Side-chain choices in a minibinder against a GreA/GreB domain protein

The surface covered by the binder was a patch of strands, loops and short helices, with aromatic, aliphatic and proline side chains bordered by acidic ones. It belonged to a transcription elongation factor GreA/GreB C-terminal domain-containing protein from Bacillales. All structures and binding outcomes described here came from computational prediction, and none was measured.

Target sequence: MNHSVQAGSFREQLIHQLIDLGEEKHAFLDAYFPKQGVERKQTQQLLAEYVQFIENELADVQTGLPPAVFIGCEVTIDYIDYQMKDTFKIVYPMDADPEQNCISFLSPVGKQLLMTRRDDIINVATPAGAMRVRMLHIH

Starting binder sequence: EDEEEKKKKRKKVIEKLKILARKLMKLLMKGEISEEEVIRKLKEFIKEEVDDEEERKELSAFAIALLYIFAV

Co-folded model of the target and the binder:
């Protein structure tokens, strides 16, 4: 007797990301970085790294996935120097909405949160100086 | 206590600052205001809410960092 299949499993979501950011990466890059340049090249390198990361995680059939930060994860971070927490979802750029606590994985901070694990400390360089954040929870 | 009340007030100011930064960042993403206007409005809010100059500098740095969280 077949059991019902859970729709939208996280493994299925990652497989869809392999298509979007691997097979269709140039359409993605053309939409957001139409001009050749450092930012486009850096983003292409990030996508290649992330696709490899997904492939490695999916290859481990015993992994229940995360705790690592993928696109679609909701994360809680600690702004260490300000003793303040924040929770937001990592999304595609088209879905970014600061008021809904959704940040793009291509934002300066989003890039640095991607593929991190619990308790990682990330030093975010800003015009105001470095800001230290700690990854507390990945959902 | 006086110290506990100061922490509570600071937390409220930081929460309001986060809400304002997110709202302003959304307007910036729509092209309705400039980055300079966002920074000016955040600094004006901090000046209105905080008297201590050292705390103003600290919160201004935090506000600028928040803009980088929501930048595309």
């Amino acid at each position: 007797m077949n059991h019902s299949v859970q729709a939208g499993s996280f493994r299925e979501q990652l497989i869809h990301q392999l298509i979007d950011l691997g097979e269709e990466k140039h359409a993605f890059l053309d939409a957001y970085f139409p001009k050749q340049g450092v930012e486009r090249k850096q983003t292409q390198q990030l996508l290649a790294e992330y696709v490899q990361f997904i492939e490695n995680e999916l290859a481990d059939v015993q992994t229940g996935l995360p705790p690592a930060v993928f696109i679609g994860c909701e994360v809680t971070i600690d702004y260490i120097d300000y003793q303040m927490k924040d929770t937001f979802k990592i999304v595609y750029p088209m879905d970014a909405d600061p008021e809904q606590n959704c940040i793009s994985f291509l934002s300066p901070v989003g890039k640095q949160l991607l593929m991190t694990r619990r308790d990682d400390i990330i030093n975010v360089a800003t015009p105001a100086g470095a800001m230290r954040v700690r990854m507390l929870h990945i959902h | 206590e006086d110290e506990e009340e100061k922490k509570k007030k600071r937390k409220k100011v930081i929460e309001k600052l986060k809400i304002l930064a997110r709202k302003l960042m959304k307007l910036l993403m729509k092209g309705e205001i400039s980055e300079e206007e966002v920074i000016r409005k955040l600094k004006e809010f901090i000046k209105e809410e905080v008297d201590d100059e050292e705390e103003r500098k600290e919160l201004s740095a935090f506000a600028i960092a928040l803009l980088y969280i929501f930048a595309v």

The 72-residue binder used two helices. Helix 1 presented Lys18, Arg22 and Lys26 to the target's acidic Asp86, Asp97 and Glu99. Helix 3 laid Phe62, Ala65, Ile69 and Phe70 across the nonpolar area around target Tyr79, Ile103 and Met131. Below, every residue numbered above 72 is the target's. Each variant was built on and compared with the current lead, initially the starting design, and only improvements were carried forward.

The substitution p.Tyr68Met, in helix 3, was predicted to be tolerated, without a gain. Tyrosine had rested against target Pro108 and Pro127. Methionine kept both contacts and added Thr126, suggesting that covering these prolines did not require a ring.

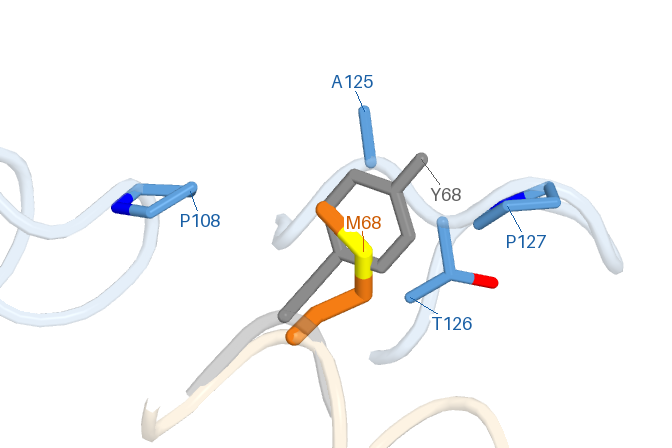
The p.Tyr68Met site, with the old side chain gray, the new one orange, and target residues including Pro108 and Pro127 blue. Only one of the repeated predictions is pictured each time, with dashes for its possible hydrogen bonds; the discussion ignores those that don't recur across predictions.

At the same position, p.Tyr68Trp left predicted binding about the same. The indole covered both prolines and Thr126 and hydrogen-bonded to the backbone of target Ala125. These extra contacts brought no evident benefit, and tyrosine stayed.

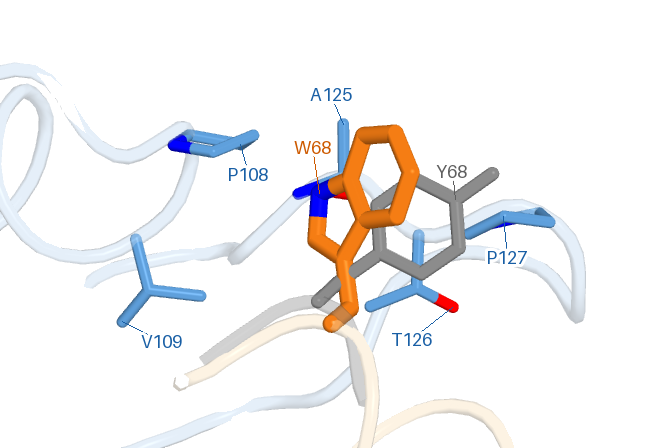
Binder p.Tyr68Trp beside target Pro108, Ala125, Thr126 and Pro127.

In helix 1, p.Glu15Val was predicted to diminish binding. Both side chains only grazed target Met84. Binder Ala71 lost its contact with Pro108 elsewhere, but the local contacts did not explain the result.

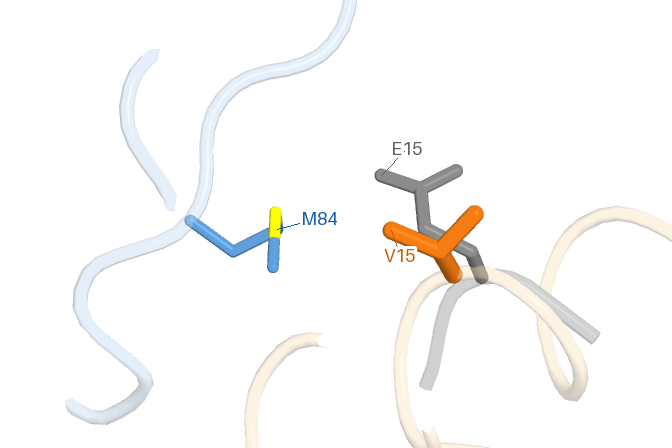
Binder p.Glu15Val beside target Met84.

The helix 1 variant p.Arg22Tyr matched the current lead in silico. Arginine had formed a salt bridge with target Asp86 and a hydrogen bond with Asn101. Tyrosine instead hydrogen-bonded to Asp86, retained the contact with Pro98 and reached Phe88, apparently an even exchange.

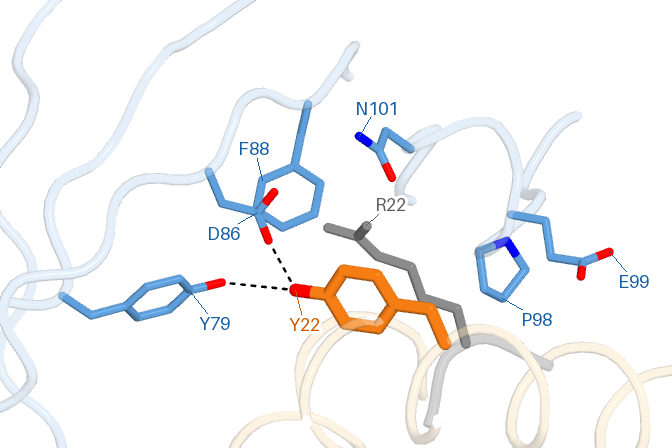
Binder p.Arg22Tyr among target Asp86, Phe88, Pro98 and Asn101.

In helix 3, p.Glu58Met was predicted to boost binding and entered the current lead. Both residues lay against target Tyr82, but backbone hydrogen bonds to that tyrosine now appeared from positions 58 and 62. Binder Glu15 and Met29 also gained contacts with Met84 and Ala96, respectively. An uncharged side chain probably suited the aromatic ring better than a carboxylate, which is costly to withdraw from water.

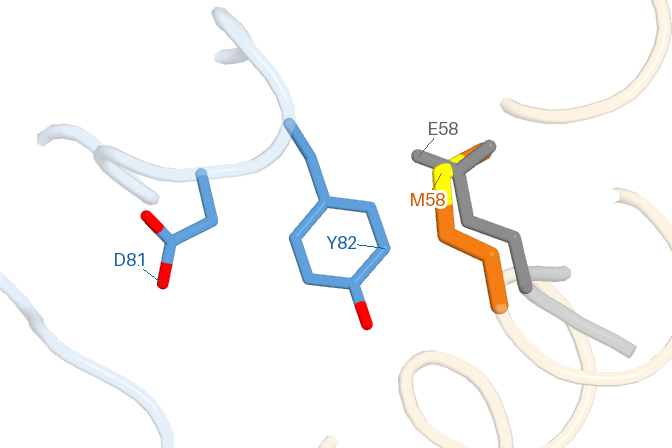
Binder p.Glu58Met beside target Asp81 and Tyr82.

The helix 3 pair p.Ile64Val/p.Ile69Arg was predicted to be severely damaging. Ile64 had touched target Pro127, while Ile69 had nestled among Tyr79, Phe88, Ile103 and Val109. The variant could not be placed reliably on the target. Burying a charge in that hydrophobic cluster was a plausible cause, although neither substitution was tested alone.

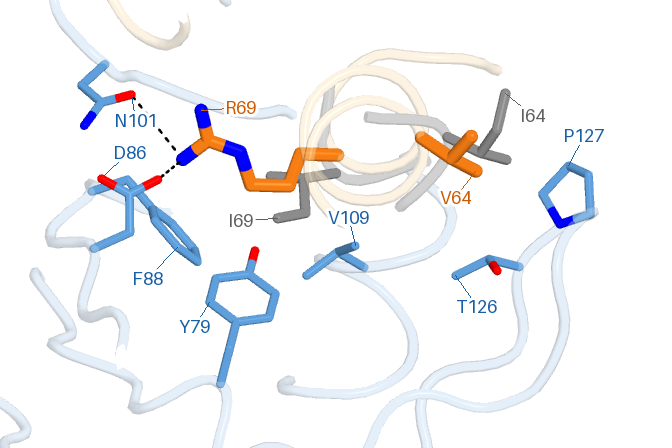
Binder p.Ile64Val/p.Ile69Arg with target Tyr79, Phe88, Val109 and Pro127.

The variant p.Ala61Lys, also in helix 3, underperformed in silico. Alanine had scarcely reached target Tyr82 and Ala128. Lysine made fuller contact with Ala128, but Phe62 lost its hydrogen bond to Tyr82, and Ile69 its links to Ile103 and Ser107. The longer side chain may have disturbed the seating of the helix.

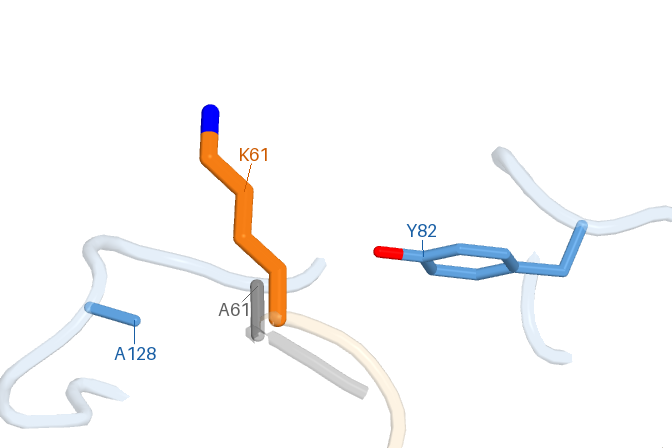
Binder p.Ala61Lys near target Tyr82 and Ala128.

With p.Ile69Val, the design was predicted to bind more weakly. Valine, one carbon smaller, kept all of isoleucine's partners, yet both backbone hydrogen bonds to target Tyr82 disappeared further along the helix. The cost may therefore have come from a shift of the helix, more than from local packing.

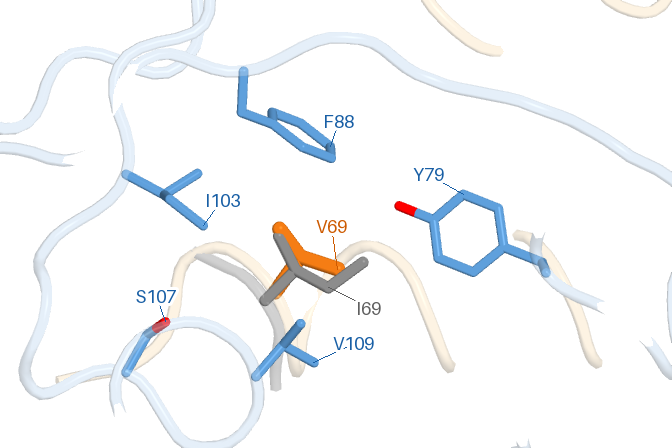
Binder p.Ile69Val among target Tyr79, Phe88, Ile103 and Val109.

In helix 1, p.Lys18Gln was predicted to be damaging. Lysine had paired with target Asp86 and donated a hydrogen bond to the backbone of Lys85. The shorter, neutral glutamine did neither, suggesting that this site needed charge and reach.

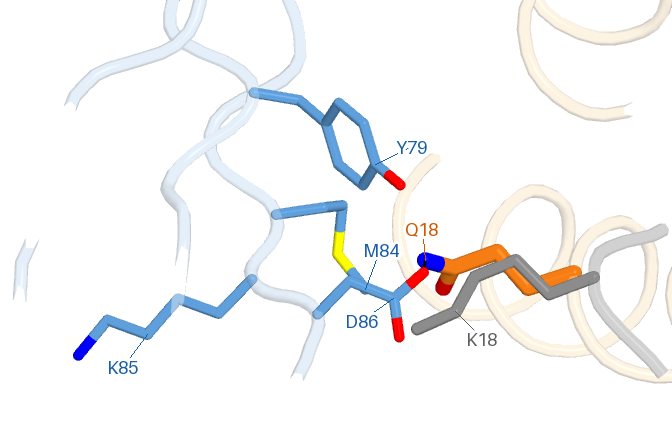
Binder p.Lys18Gln near target Met84, Lys85 and Asp86.

In the loop after helix 3, p.Ala71Leu was predicted to diminish binding. Alanine had sat against target Pro108, whereas leucine merely brushed Ser107 and Pro108. The larger side chain perhaps could not settle where a methyl group had fitted.

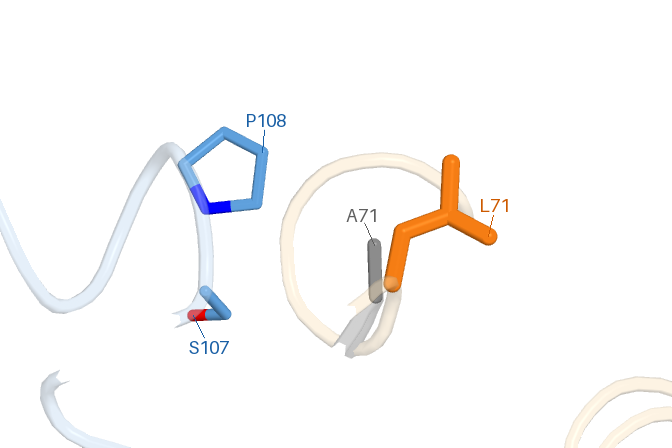
Binder p.Ala71Leu beside target Ser107 and Pro108.

Spanning both helices, p.Arg22Gln/p.Ile64Ala underperformed the current lead in silico. Gln22 hydrogen-bonded to target Asn101 and the Pro98 backbone but lacked the Asp86 salt bridge, while Ala64 gave up the contact with Pro127. Either loss could have contributed.

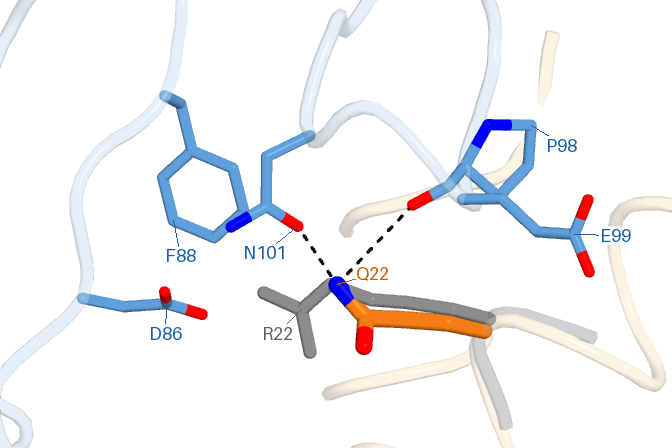
Binder p.Arg22Gln among target Asp86, Pro98 and Asn101.

In helix 3, p.Ala65Phe was predicted to be advantageous and joined Met58 in the current lead. Alanine had touched only target Met131. The ring also reached Tyr79, Val109, Val124 and Val133, probably filling a hydrophobic hollow. That apparently outweighed losing the Phe62 hydrogen bond to Tyr82 and the Ile64 contact with Pro127.

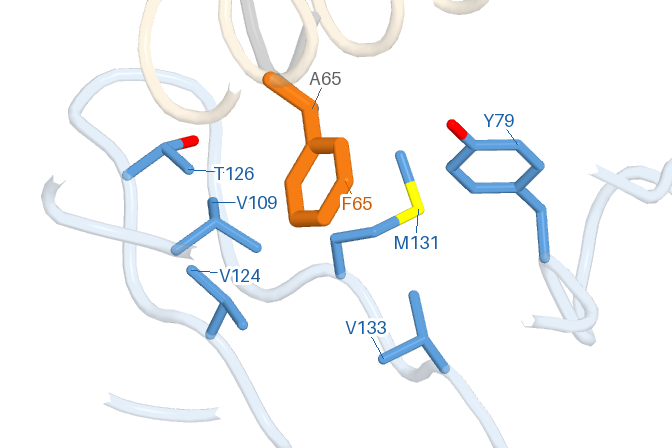
Binder p.Ala65Phe among target Tyr79, Val109, Val124 and Met131.

The variant p.Arg22Leu was predicted to bind more weakly. Leucine preserved the contact with target Pro98 but could not replace arginine's hydrogen bond to Asn101, and binder Lys18 lost its bond to Lys85. Set beside the tolerated tyrosine, this suggested that position 22 benefited from a hydrogen-bonding group.

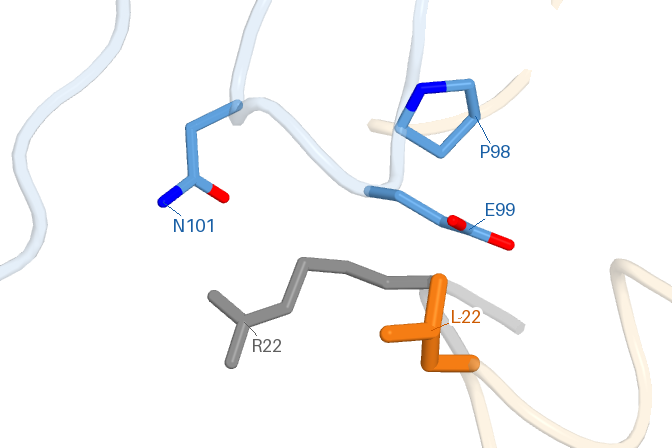
Binder p.Arg22Leu near target Pro98, Glu99 and Asn101.

In helix 3, p.Phe62Ser was predicted to diminish binding sharply. Phenylalanine had lain against target Tyr79 and Tyr82, and with serine no dependable bound arrangement emerged. The ring was probably an anchor that a small polar side chain could not replace.

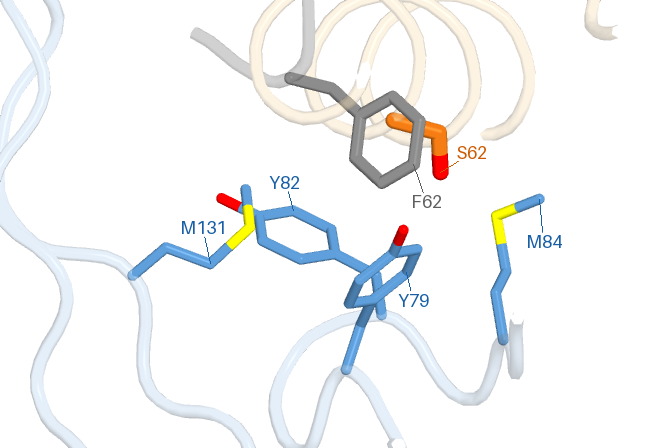
Binder p.Phe62Ser among target Tyr79, Tyr82, Met84 and Met131.

At the end of helix 3, p.Ile69Ala/p.Phe70His outperformed the current lead in silico, and both substitutions were kept. Ala69 relinquished target Tyr79 and Phe88 but retained Ile103, Val109 and the backbone hydrogen bond to Ser107. His70 also left Phe88, stayed against Pro98 and Ile103, and added a hydrogen bond to Asn101. That bond may have helped, and the nearby Phe65 may have made a small residue at 69 more acceptable than when valine was tried. Neither substitution could be credited separately.

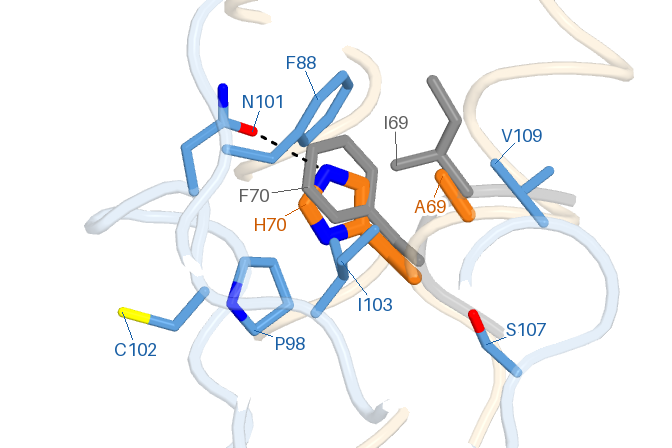
Binder p.Ile69Ala/p.Phe70His with target Pro98, Asn101, Ile103 and Val109.

The helix 1 pair p.Arg22Ser/p.Met29Ile was predicted to be tolerated and was not carried forward. Serine traded arginine's links to target Asp86 and Asn101 for a hydrogen bond to the Pro98 backbone, and Ile29 touched Pro98 as methionine had. His70 lost its bond to Asn101, which therefore seemed dispensable here.

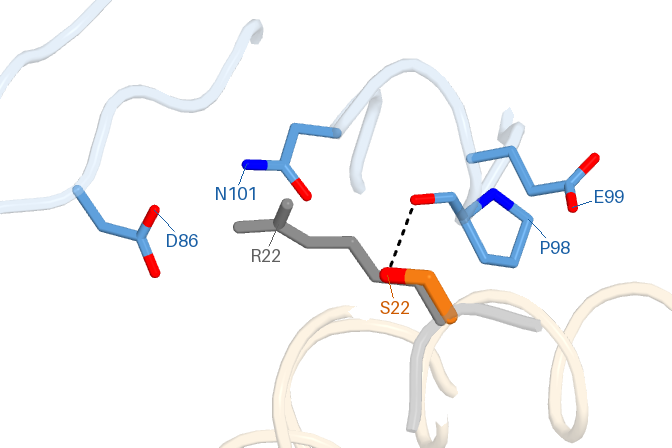
Binder p.Arg22Ser near target Asp86, Pro98, Glu99 and Asn101.

With p.Arg22Asn/p.Met58Val, predicted binding was essentially unchanged, and the current lead stood. Asn22 lacked the salt bridge but hydrogen-bonded to target Asn101 and the Pro98 backbone. Val58 still touched Tyr82, without the backbone hydrogen bond, consistent with a nonpolar residue suiting that spot.

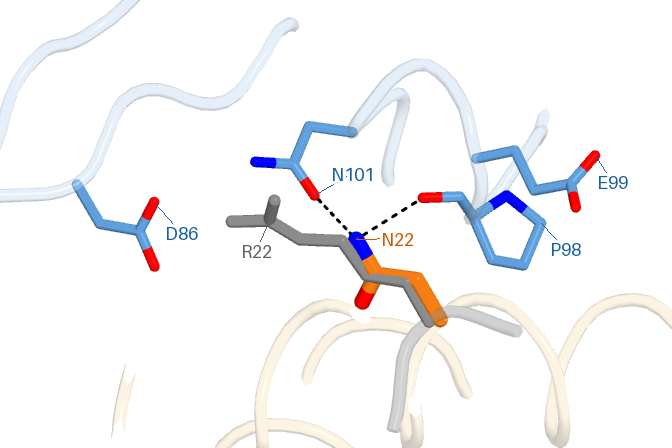
Binder p.Arg22Asn near target Asp86, Pro98 and Asn101.

The pair p.Glu15Ile/p.His70Ile was predicted to bind far more weakly. Position 15 lost its contact with target Met84, and Ile70 kept Pro98 but not Asn101 or Ile103. The salt bridges from Arg22 to Asp86 and from Lys26 to Asp97 also vanished, suggesting a wider disturbance that could not be assigned to either substitution.

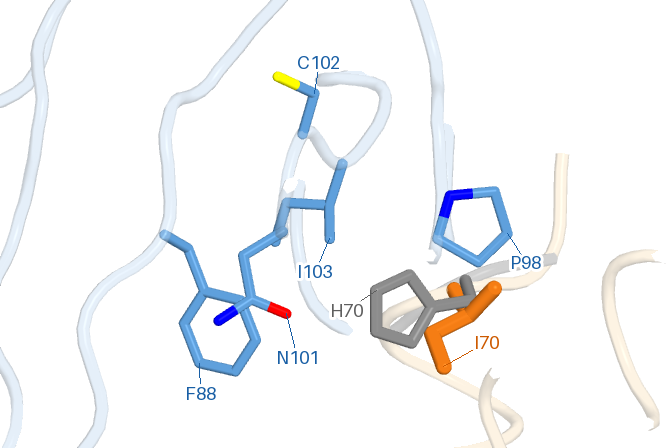
Binder p.His70Ile among target Phe88, Pro98, Asn101 and Ile103.

The best design overall carried p.Glu58Met/p.Ala65Phe/p.Ile69Ala/p.Phe70His. It far outperformed the starting design in silico, with a confidently modelled interface.

Its sequence: EDEEEKKKKRKKVIEKLKILARKLMKLLMKGEISEEEVIRKLKEFIKEEVDDEEERKMLSAFAIFLLYAHAV

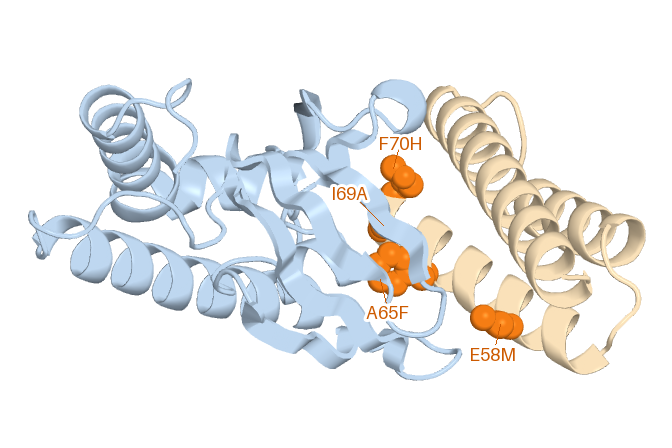
The whole final complex, with the target pale blue, the binder pale orange and the substituted side chains as orange spheres.

Taken together, the predictions favored a largely nonpolar face on binder helix 3, with aromatic rings at 62, against target Tyr79 and Tyr82, and at 65, against Val109, Val124 and Met131. They favored a nonpolar residue at 58 and, with Phe65 present, alanine at 69 together with histidine at 70. Position 68 accepted several large side chains. On helix 1, they favored lysine at 18, facing target Asp86, and a hydrogen-bonding residue at 22, although glutamine there fared worse when paired with Ala64. The choices to avoid, by these predictions, were serine at 62, arginine at 69 together with valine at 64, valine at 69 while 65 was still alanine, lysine at 61, leucine at 22 or 71, and a branched nonpolar replacement for Glu15.